# Mutating a minibinder against a winged helix-turn-helix regulator

The target is a winged helix-turn-helix transcriptional regulator from a Pseudomonas species.

Target sequence: MGLILRKNKIERPTNCPLTDVVDLLSKAWALAIIWNLSILPRRFGELRHDLPTISARVLSIRLHELEARGLVVRQPMQSPPPSSQYVLSALSQDFLPILNDLTKIGHRLTNMTPEYNEFS

Starting binder: SESMKEGAKSVVAQYPDEEIEEEVKKARKRIKRLERELKEFSKNKKMAKRYKLMIEFQKLLLKLLKERLKEVKKREGKEGKE

Predicted starting complex, target first:
Amino acid sequence: MGLILRKNKIERPTNCPLTDVVDLLSKAWALAIIWNLSILPRRFGELRHDLPTISARVLSIRLHELEARGLVVRQPMQSPPPSSQYVLSALSQDFLPILNDLTKIGHRLTNMTPEYNEFS
Amino acid sequence: SESMKEGAKSVVAQYPDEEIEEEVKKARKRIKRLERELKEFSKNKKMAKRYKLMIEFQKLLLKLLKERLKEVKKREGKEGKE
């Protein structure tokens, strides 16, 4: 009589929707950009000001990826000089309760210290 | 602001007609929750300002969704009469 070994390994899904969300949001600065856009629309320069340690190159790449994945919309503005602002998409409006819950957890982790920056 | 107004218009434009009534309900729920949470963060000036701005944008979004809902229902009534 042999011992039957129980298999504990969970097989990795190739097309799991949760994996896609995690992959997108785990990229550097992705959540920080989405969080700032959850407040109000922002121009590129305003996002750089809000996230002062991000390079222009990284910000541009992340915004492009978020736009391509349907989480952010780039909106041309009519006022001179021509520029664009970024807005959370319709899909991303459903993320707001989730983002707010994450923020509340983050405050508990930082012991409510006002100087603490989650993305410093 | 002009930025907020144009942003809200962009979001509303993304919804198909059949989703607008549900999206009005969702926006109302988001605003109610944000207003409750604003009270929880009243001592944190940075978070309180964030919530006030979020509420302002969501209220503008709700206004535009309600205007579009009226347009959708007007079209549905017109098409349904014949």

All structures and binding effects here, however plausible, are computed rather than measured.

## Q58Y

Problem: What happens when Q58Y puts an aromatic ring in the binder's third helix?

Solution: Computed binding drops sharply, so the starting binder remains the current lead. Q58 hydrogen-bonds to target Q93. Tyrosine may be too bulky here, but the design yields no reliable bound structure to check.

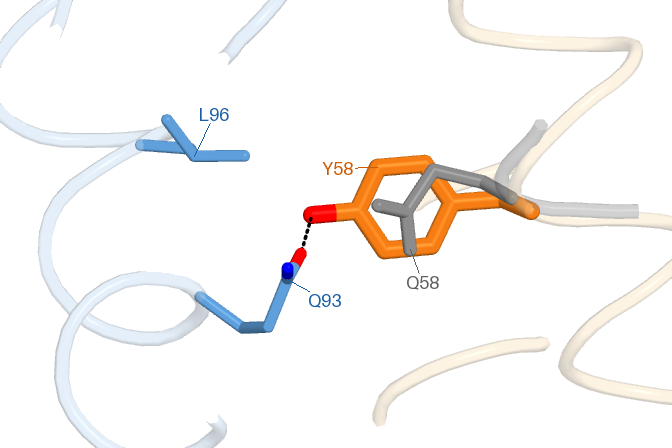
Q58Y near target Q93 and L96, with the old side chain gray, the new one orange and target residues blue. Each close-up shows one of several predicted models, with close polar atoms joined by dashes; a bond that most other predictions lack is treated as absent in the text.

## L34I

Problem: Does L34I, which shifts a side-chain branch in helix 2, matter?

Solution: The design ranks about the same and is not kept. Either side chain only grazes target N100, and a new contact between binder R30 and target P97 brings no evident benefit.

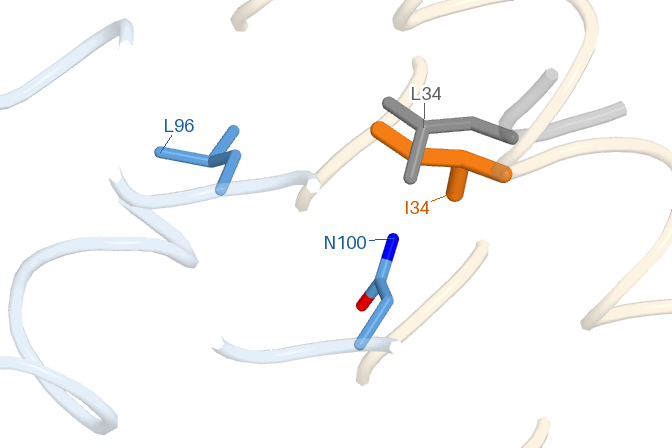
L34I beside target L96 and N100.

## R50L

Problem: How does R50L, trading charge for hydrocarbon in helix 3, fare?

Solution: It ranks far worse and is dropped. R50 rests against target I39, seemingly a suitable neighbor for leucine, yet the mutant cannot be placed on the target with confidence. The contacts leave this unexplained.

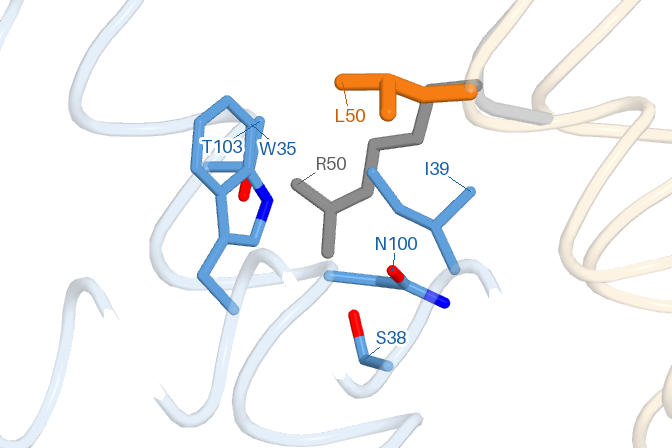
R50L overlaid on the earlier design's pose, near target W35, S38, I39, N100 and T103.

## K26L and Q58K

Problem: What comes of pairing K26L in helix 2 with Q58K in helix 3?

Solution: The design is predicted to bind much more weakly. L26 loses the salt bridge to target D94, while K58 only brushes target Q93 instead of hydrogen-bonding to it. Binder Y15 also loses its hydrogen bond to the target's A90 backbone. Either mutation could be responsible, and neither is kept.

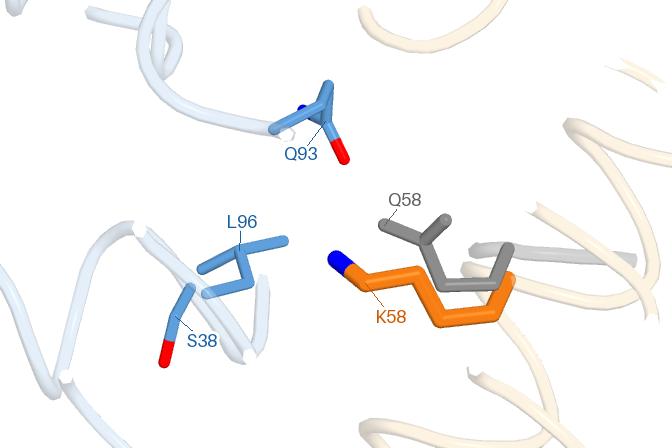
Q58K among target S38, Q93 and L96.

## G7A and E40Q

Problem: How do G7A in helix 1 and E40Q in helix 2 perform together?

Solution: Computed binding goes down. The added methyl of A7 meets target P41 and V87, but Q40 gives up a salt bridge to target K104. Binder S3, M4 and E6 lose contacts too, so the cost could arise at either site.

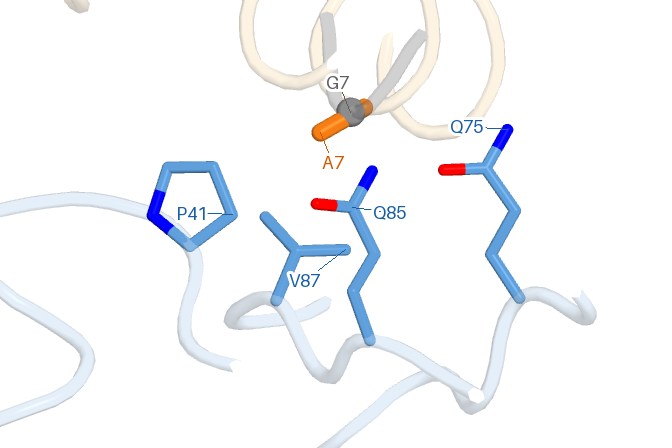
G7A near target P41, Q75, Q85 and V87.

## E37D

Problem: What does shortening an acid in helix 2 through E37D do?

Solution: The design is predicted to bind more tightly and becomes the current lead. D37 keeps the packing and salt bridge with target K104, no longer lies close to negatively charged target D101, and hydrogen-bonds to target N100, as binder Y51 now does. The shorter side chain probably preserves attraction while easing repulsion.

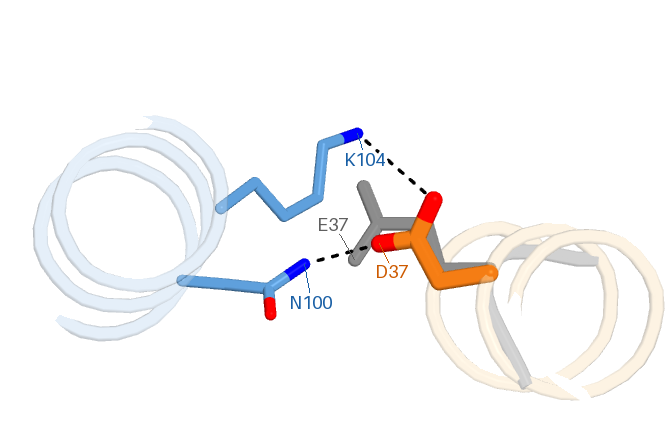
E37D with target N100 and K104.

## S3K

Problem: How does S3K, near the start of helix 1, compare with the current lead?

Solution: It is a poorer predicted binder. Lysine gains a salt bridge to target E46 and a hydrogen bond to the target's P41 backbone. However, it approaches positive target R42 and loses serine's side-chain hydrogen bond to target Q85, costs that may outweigh those gains.

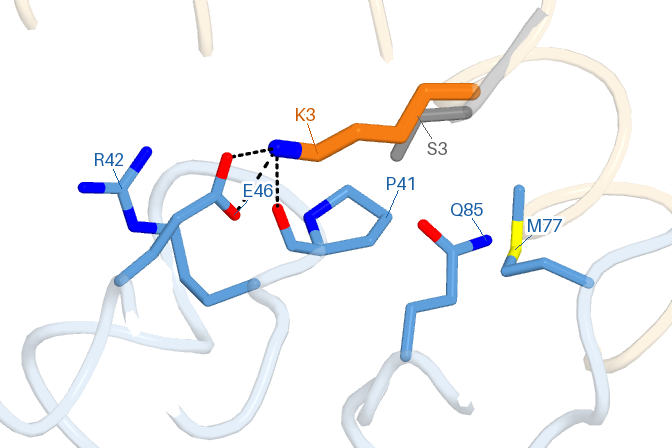
S3K amid target P41, R42, E46, M77 and Q85.

## R30D and Q58K

Problem: What if Q58K accompanies R30D, a charge reversal in helix 2?

Solution: The pair is expected to hurt. K58 hydrogen-bonds to target Q93 and lies against target L96, but D30 largely abandons arginine's packing against target L96 and P97. Aspartate may be too short, although its effect is not isolated.

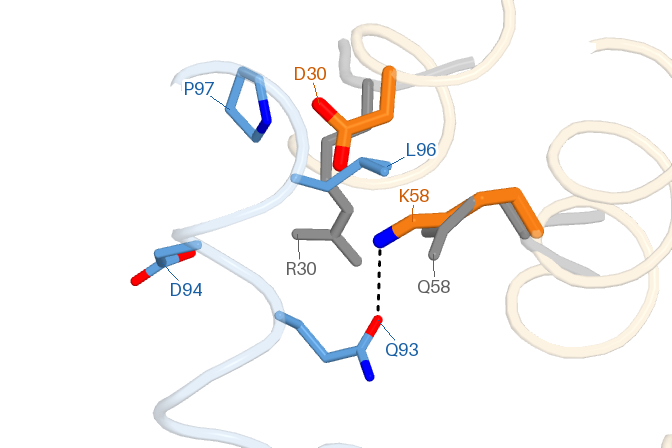
R30D and Q58K near target Q93, D94, L96 and P97.

## M54N

Problem: What follows when M54N introduces an amide in helix 3?

Solution: Computed binding falls. Methionine touches target I39 and L96; asparagine keeps only I39, while adding a hydrogen bond to the target's S38 backbone. Binder D37 and Y51 also lose their bonds to target N100. This hydrophobic patch seems to prefer a longer, nonpolar partner.

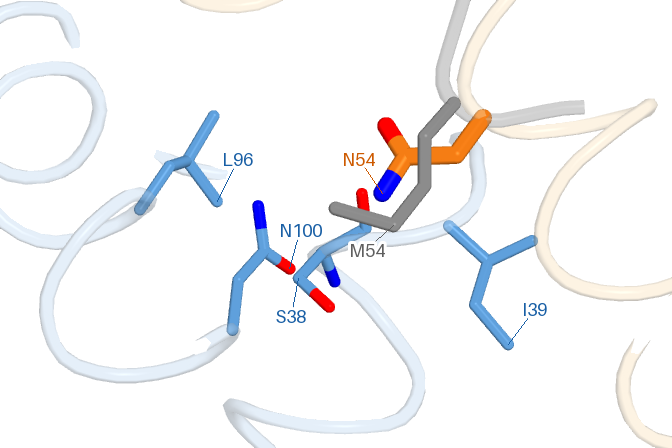
M54N with target S38, I39, L96 and N100.

## E23M

Problem: How does removing a charge from helix 2 with E23M play out?

Solution: The design ranks worse. E23 sits near target D94, a like charge, whereas methionine makes no lasting contact. Removing that apparent repulsion does not explain the decline, though lost packing between binder L61 and target Q93 may contribute.

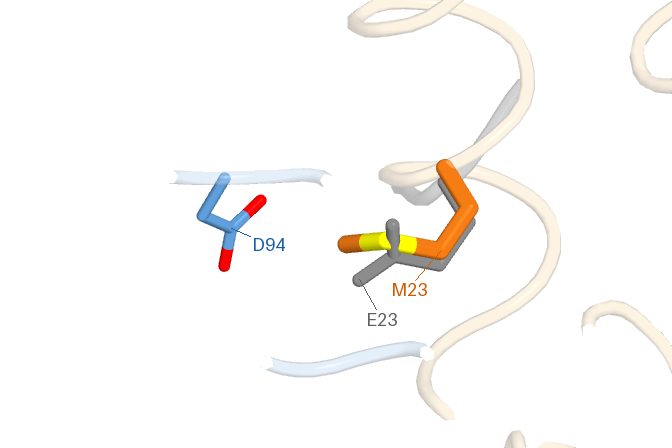
E23M and target D94.

## V11N

Problem: What is the effect of V11N, a polar mutation in helix 1?

Solution: It is expected to hurt binding. Valine nestles against target A90 and Q93, while asparagine hydrogen-bonds to target Q93 and the L88 backbone. Those bonds may not repay the lost packing and the cost of pulling an amide out of water.

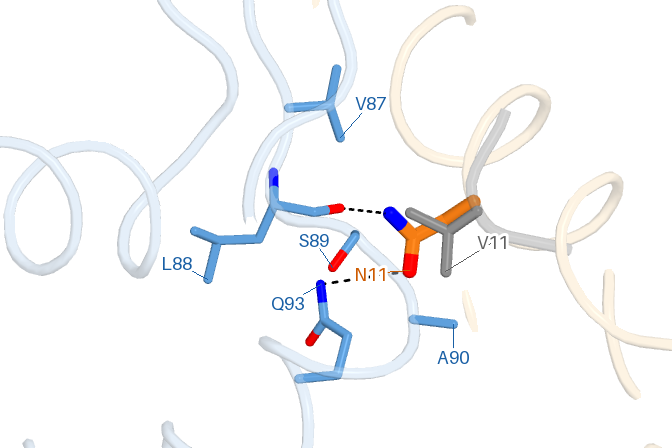
V11N beside target L88, A90 and Q93.

## Q14Y

Problem: Does Q14Y, at the end of helix 1, make a difference?

Solution: Computed binding is essentially unchanged, and Q14 stays. Tyrosine still leans on target A90 but loses the hydrogen bond to its backbone, suggesting that the bond is dispensable or the ring compensates.

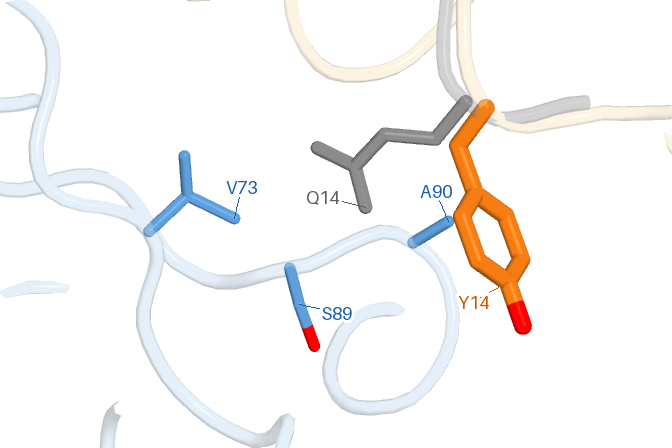
Q14Y near target V73, S89 and A90.

## R50D

Problem: What does reversing a charge in helix 3 with R50D do?

Solution: Computed binding goes up, and R50D joins E37D in the current lead. Arginine touches target W35 and I39; aspartate keeps I39, and binder M54 now reaches W35. Because leucine ranks far worse here, albeit in the starting binder, smaller size alone is an unlikely explanation, and polarity or charge may matter.

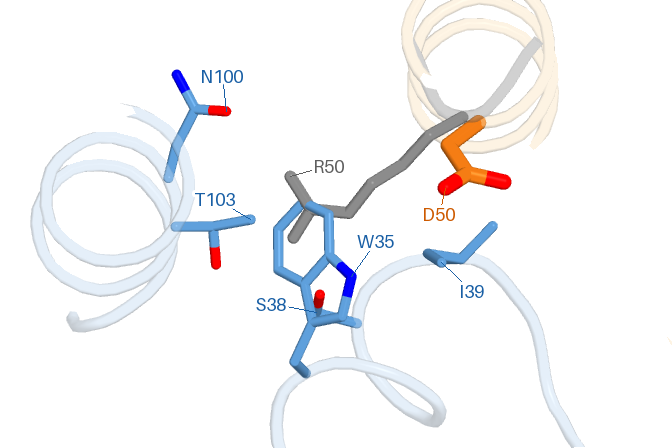
R50D among target W35, S38, I39, N100 and T103.

## E6Q

Problem: How does the design respond when E6Q neutralizes an acid in helix 1?

Solution: Its rank holds about level, so E6 is retained. Both residues bond to target Q75 through their backbone and rest against target M77, and neither contact requires a negative charge.

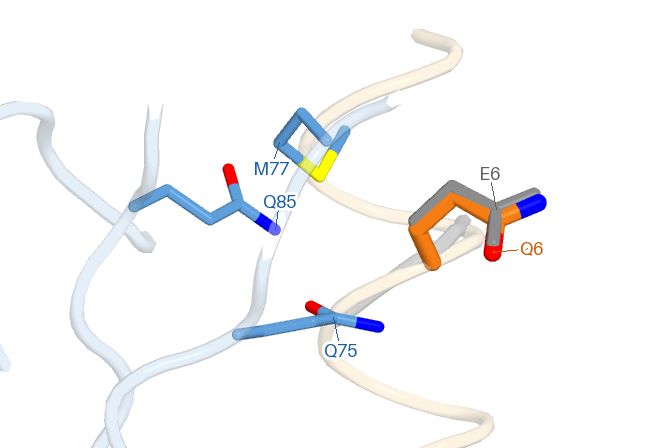
E6Q with target Q75, M77 and Q85.

## F41Y

Problem: What comes of adding a hydroxyl in helix 2 through F41Y?

Solution: The design is a comparable predicted binder and is set aside. Tyrosine keeps the packing against target K104 and adds target H107, without apparent advantage.

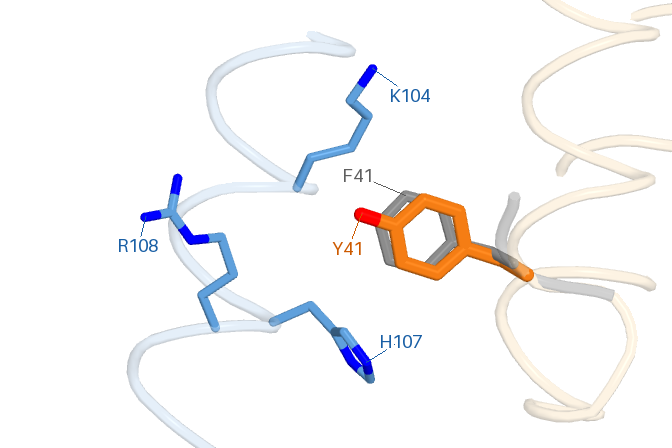
F41Y beside target K104, H107 and R108.

## S10L and F57Y

Problem: How do S10L in helix 1 and F57Y in helix 3 fare together?

Solution: The design ranks better, and both mutations enter the current lead. Leucine settles against target V73 and Q75, which serine scarcely reaches. Tyrosine keeps target P41 and adds target L40, while binder L34 gains target L96. Broader packing is a plausible cause, but neither mutation can be credited alone.

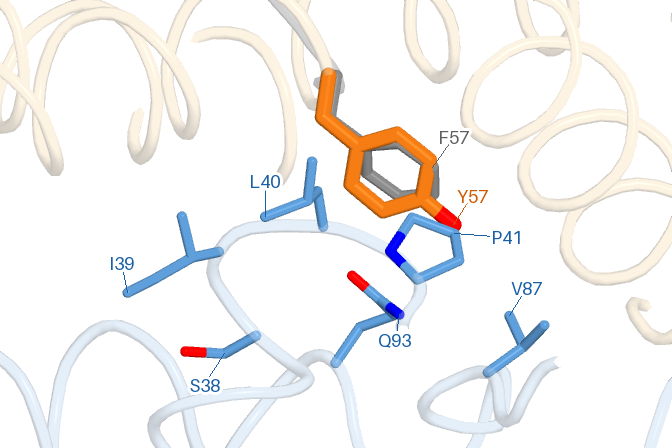
F57Y near target S38, I39, L40, P41, V87 and Q93.

## E6R

Problem: What happens when E6R makes this helix 1 position positive?

Solution: The design is predicted to bind more weakly. Arginine retains the contacts with target Q75 and M77 and adds a hydrogen bond to the target's P76 backbone, while binder L34 loses target L96. Since glutamine is tolerated, positive charge or bulk may be the trouble, though the local contacts do not show why.

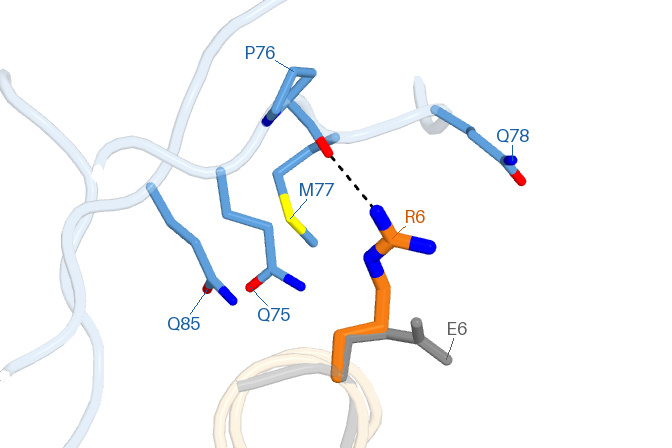
E6R alongside target Q75, P76, M77, Q78 and Q85.

## Q58D

Problem: Where does Q58D, with a short acid in helix 3, rank?

Solution: It ranks far worse. Glutamine bonds to target Q93 and lies against target L96, whereas aspartate holds no stable contact. Binder L34 and M54 also lose target L96, and binder Y57 loses target L40. Glutamine's reach and neutrality may help seat this whole region.

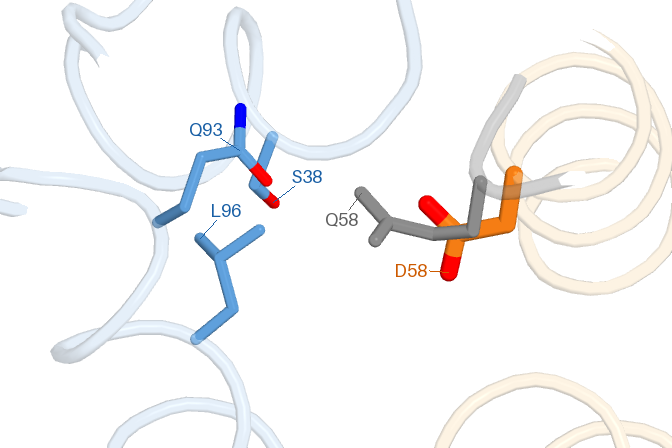
Q58D with target S38, Q93 and L96.

## L10M and N44L

Problem: What results from combining L10M in helix 1 with N44L in the loop after helix 2?

Solution: This is a much poorer predicted binder, and neither mutation is kept. Methionine retains target V73 and Q75 and adds V87. L44 swaps a hydrogen bond with target H107 for packing, and binder D37 loses its bond to target N100. These polar losses may matter, but the two mutations' effects cannot be separated.

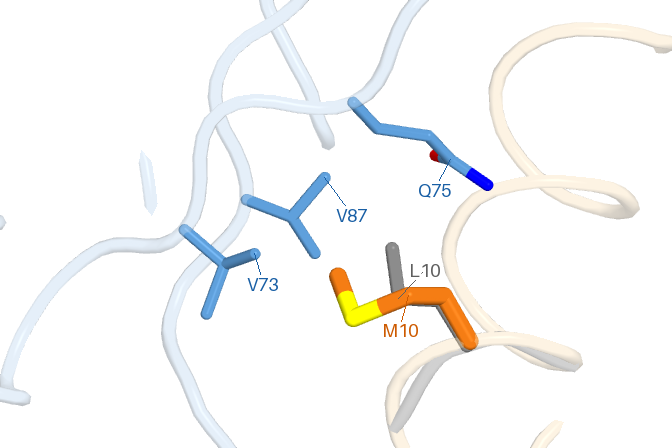
L10M beside target V73, Q75 and V87.

## What the target wants

The best design carries S10L, E37D, R50D and F57Y. It ranks far better than the start, with a confidently predicted interface.

Final binder: SESMKEGAKLVVAQYPDEEIEEEVKKARKRIKRLERDLKEFSKNKKMAKDYKLMIEYQKLLLKLLKERLKEVKKREGKEGKE

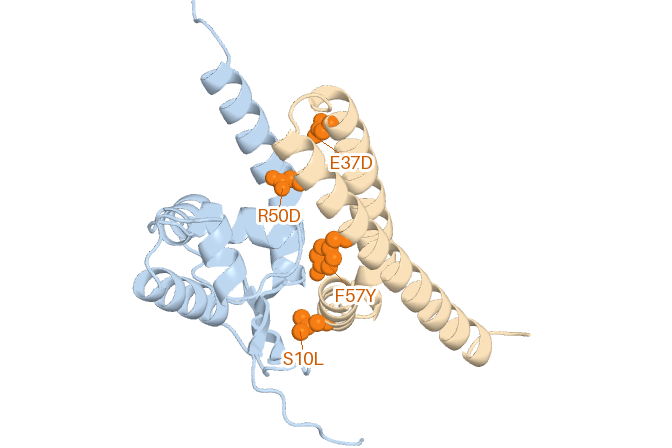
The final complex, with the target pale blue, the binder pale orange and side chains that differ from the start as orange spheres.

In helix 3, the predictions favor glutamine at binder position 58 for target Q93 and L96, and methionine at 54 for target W35, I39 and L96. Beside them, they prefer aspartate at 50 and, as a pair, tyrosine at 57 with leucine at 10 in helix 1. That first helix also does best with small, polar S3 facing target Q85 and nonpolar V11 against target A90.

In helix 2, they favor a short acid at binder position 37, which engages target N100 and K104 while avoiding D101. Binder K26, R30 and the loop's N44 seem worth preserving, though that evidence comes only from paired mutations. Binder positions 14, 34 and 41 tolerate the replacements tried.

The predictions argue against tyrosine or aspartate at binder position 58, leucine at 50, asparagine at 11 or 54, methionine at 23, and positive side chains at 3 or 6. They also suggest that a new hydrogen bond or salt bridge is a poor trade when it costs established packing.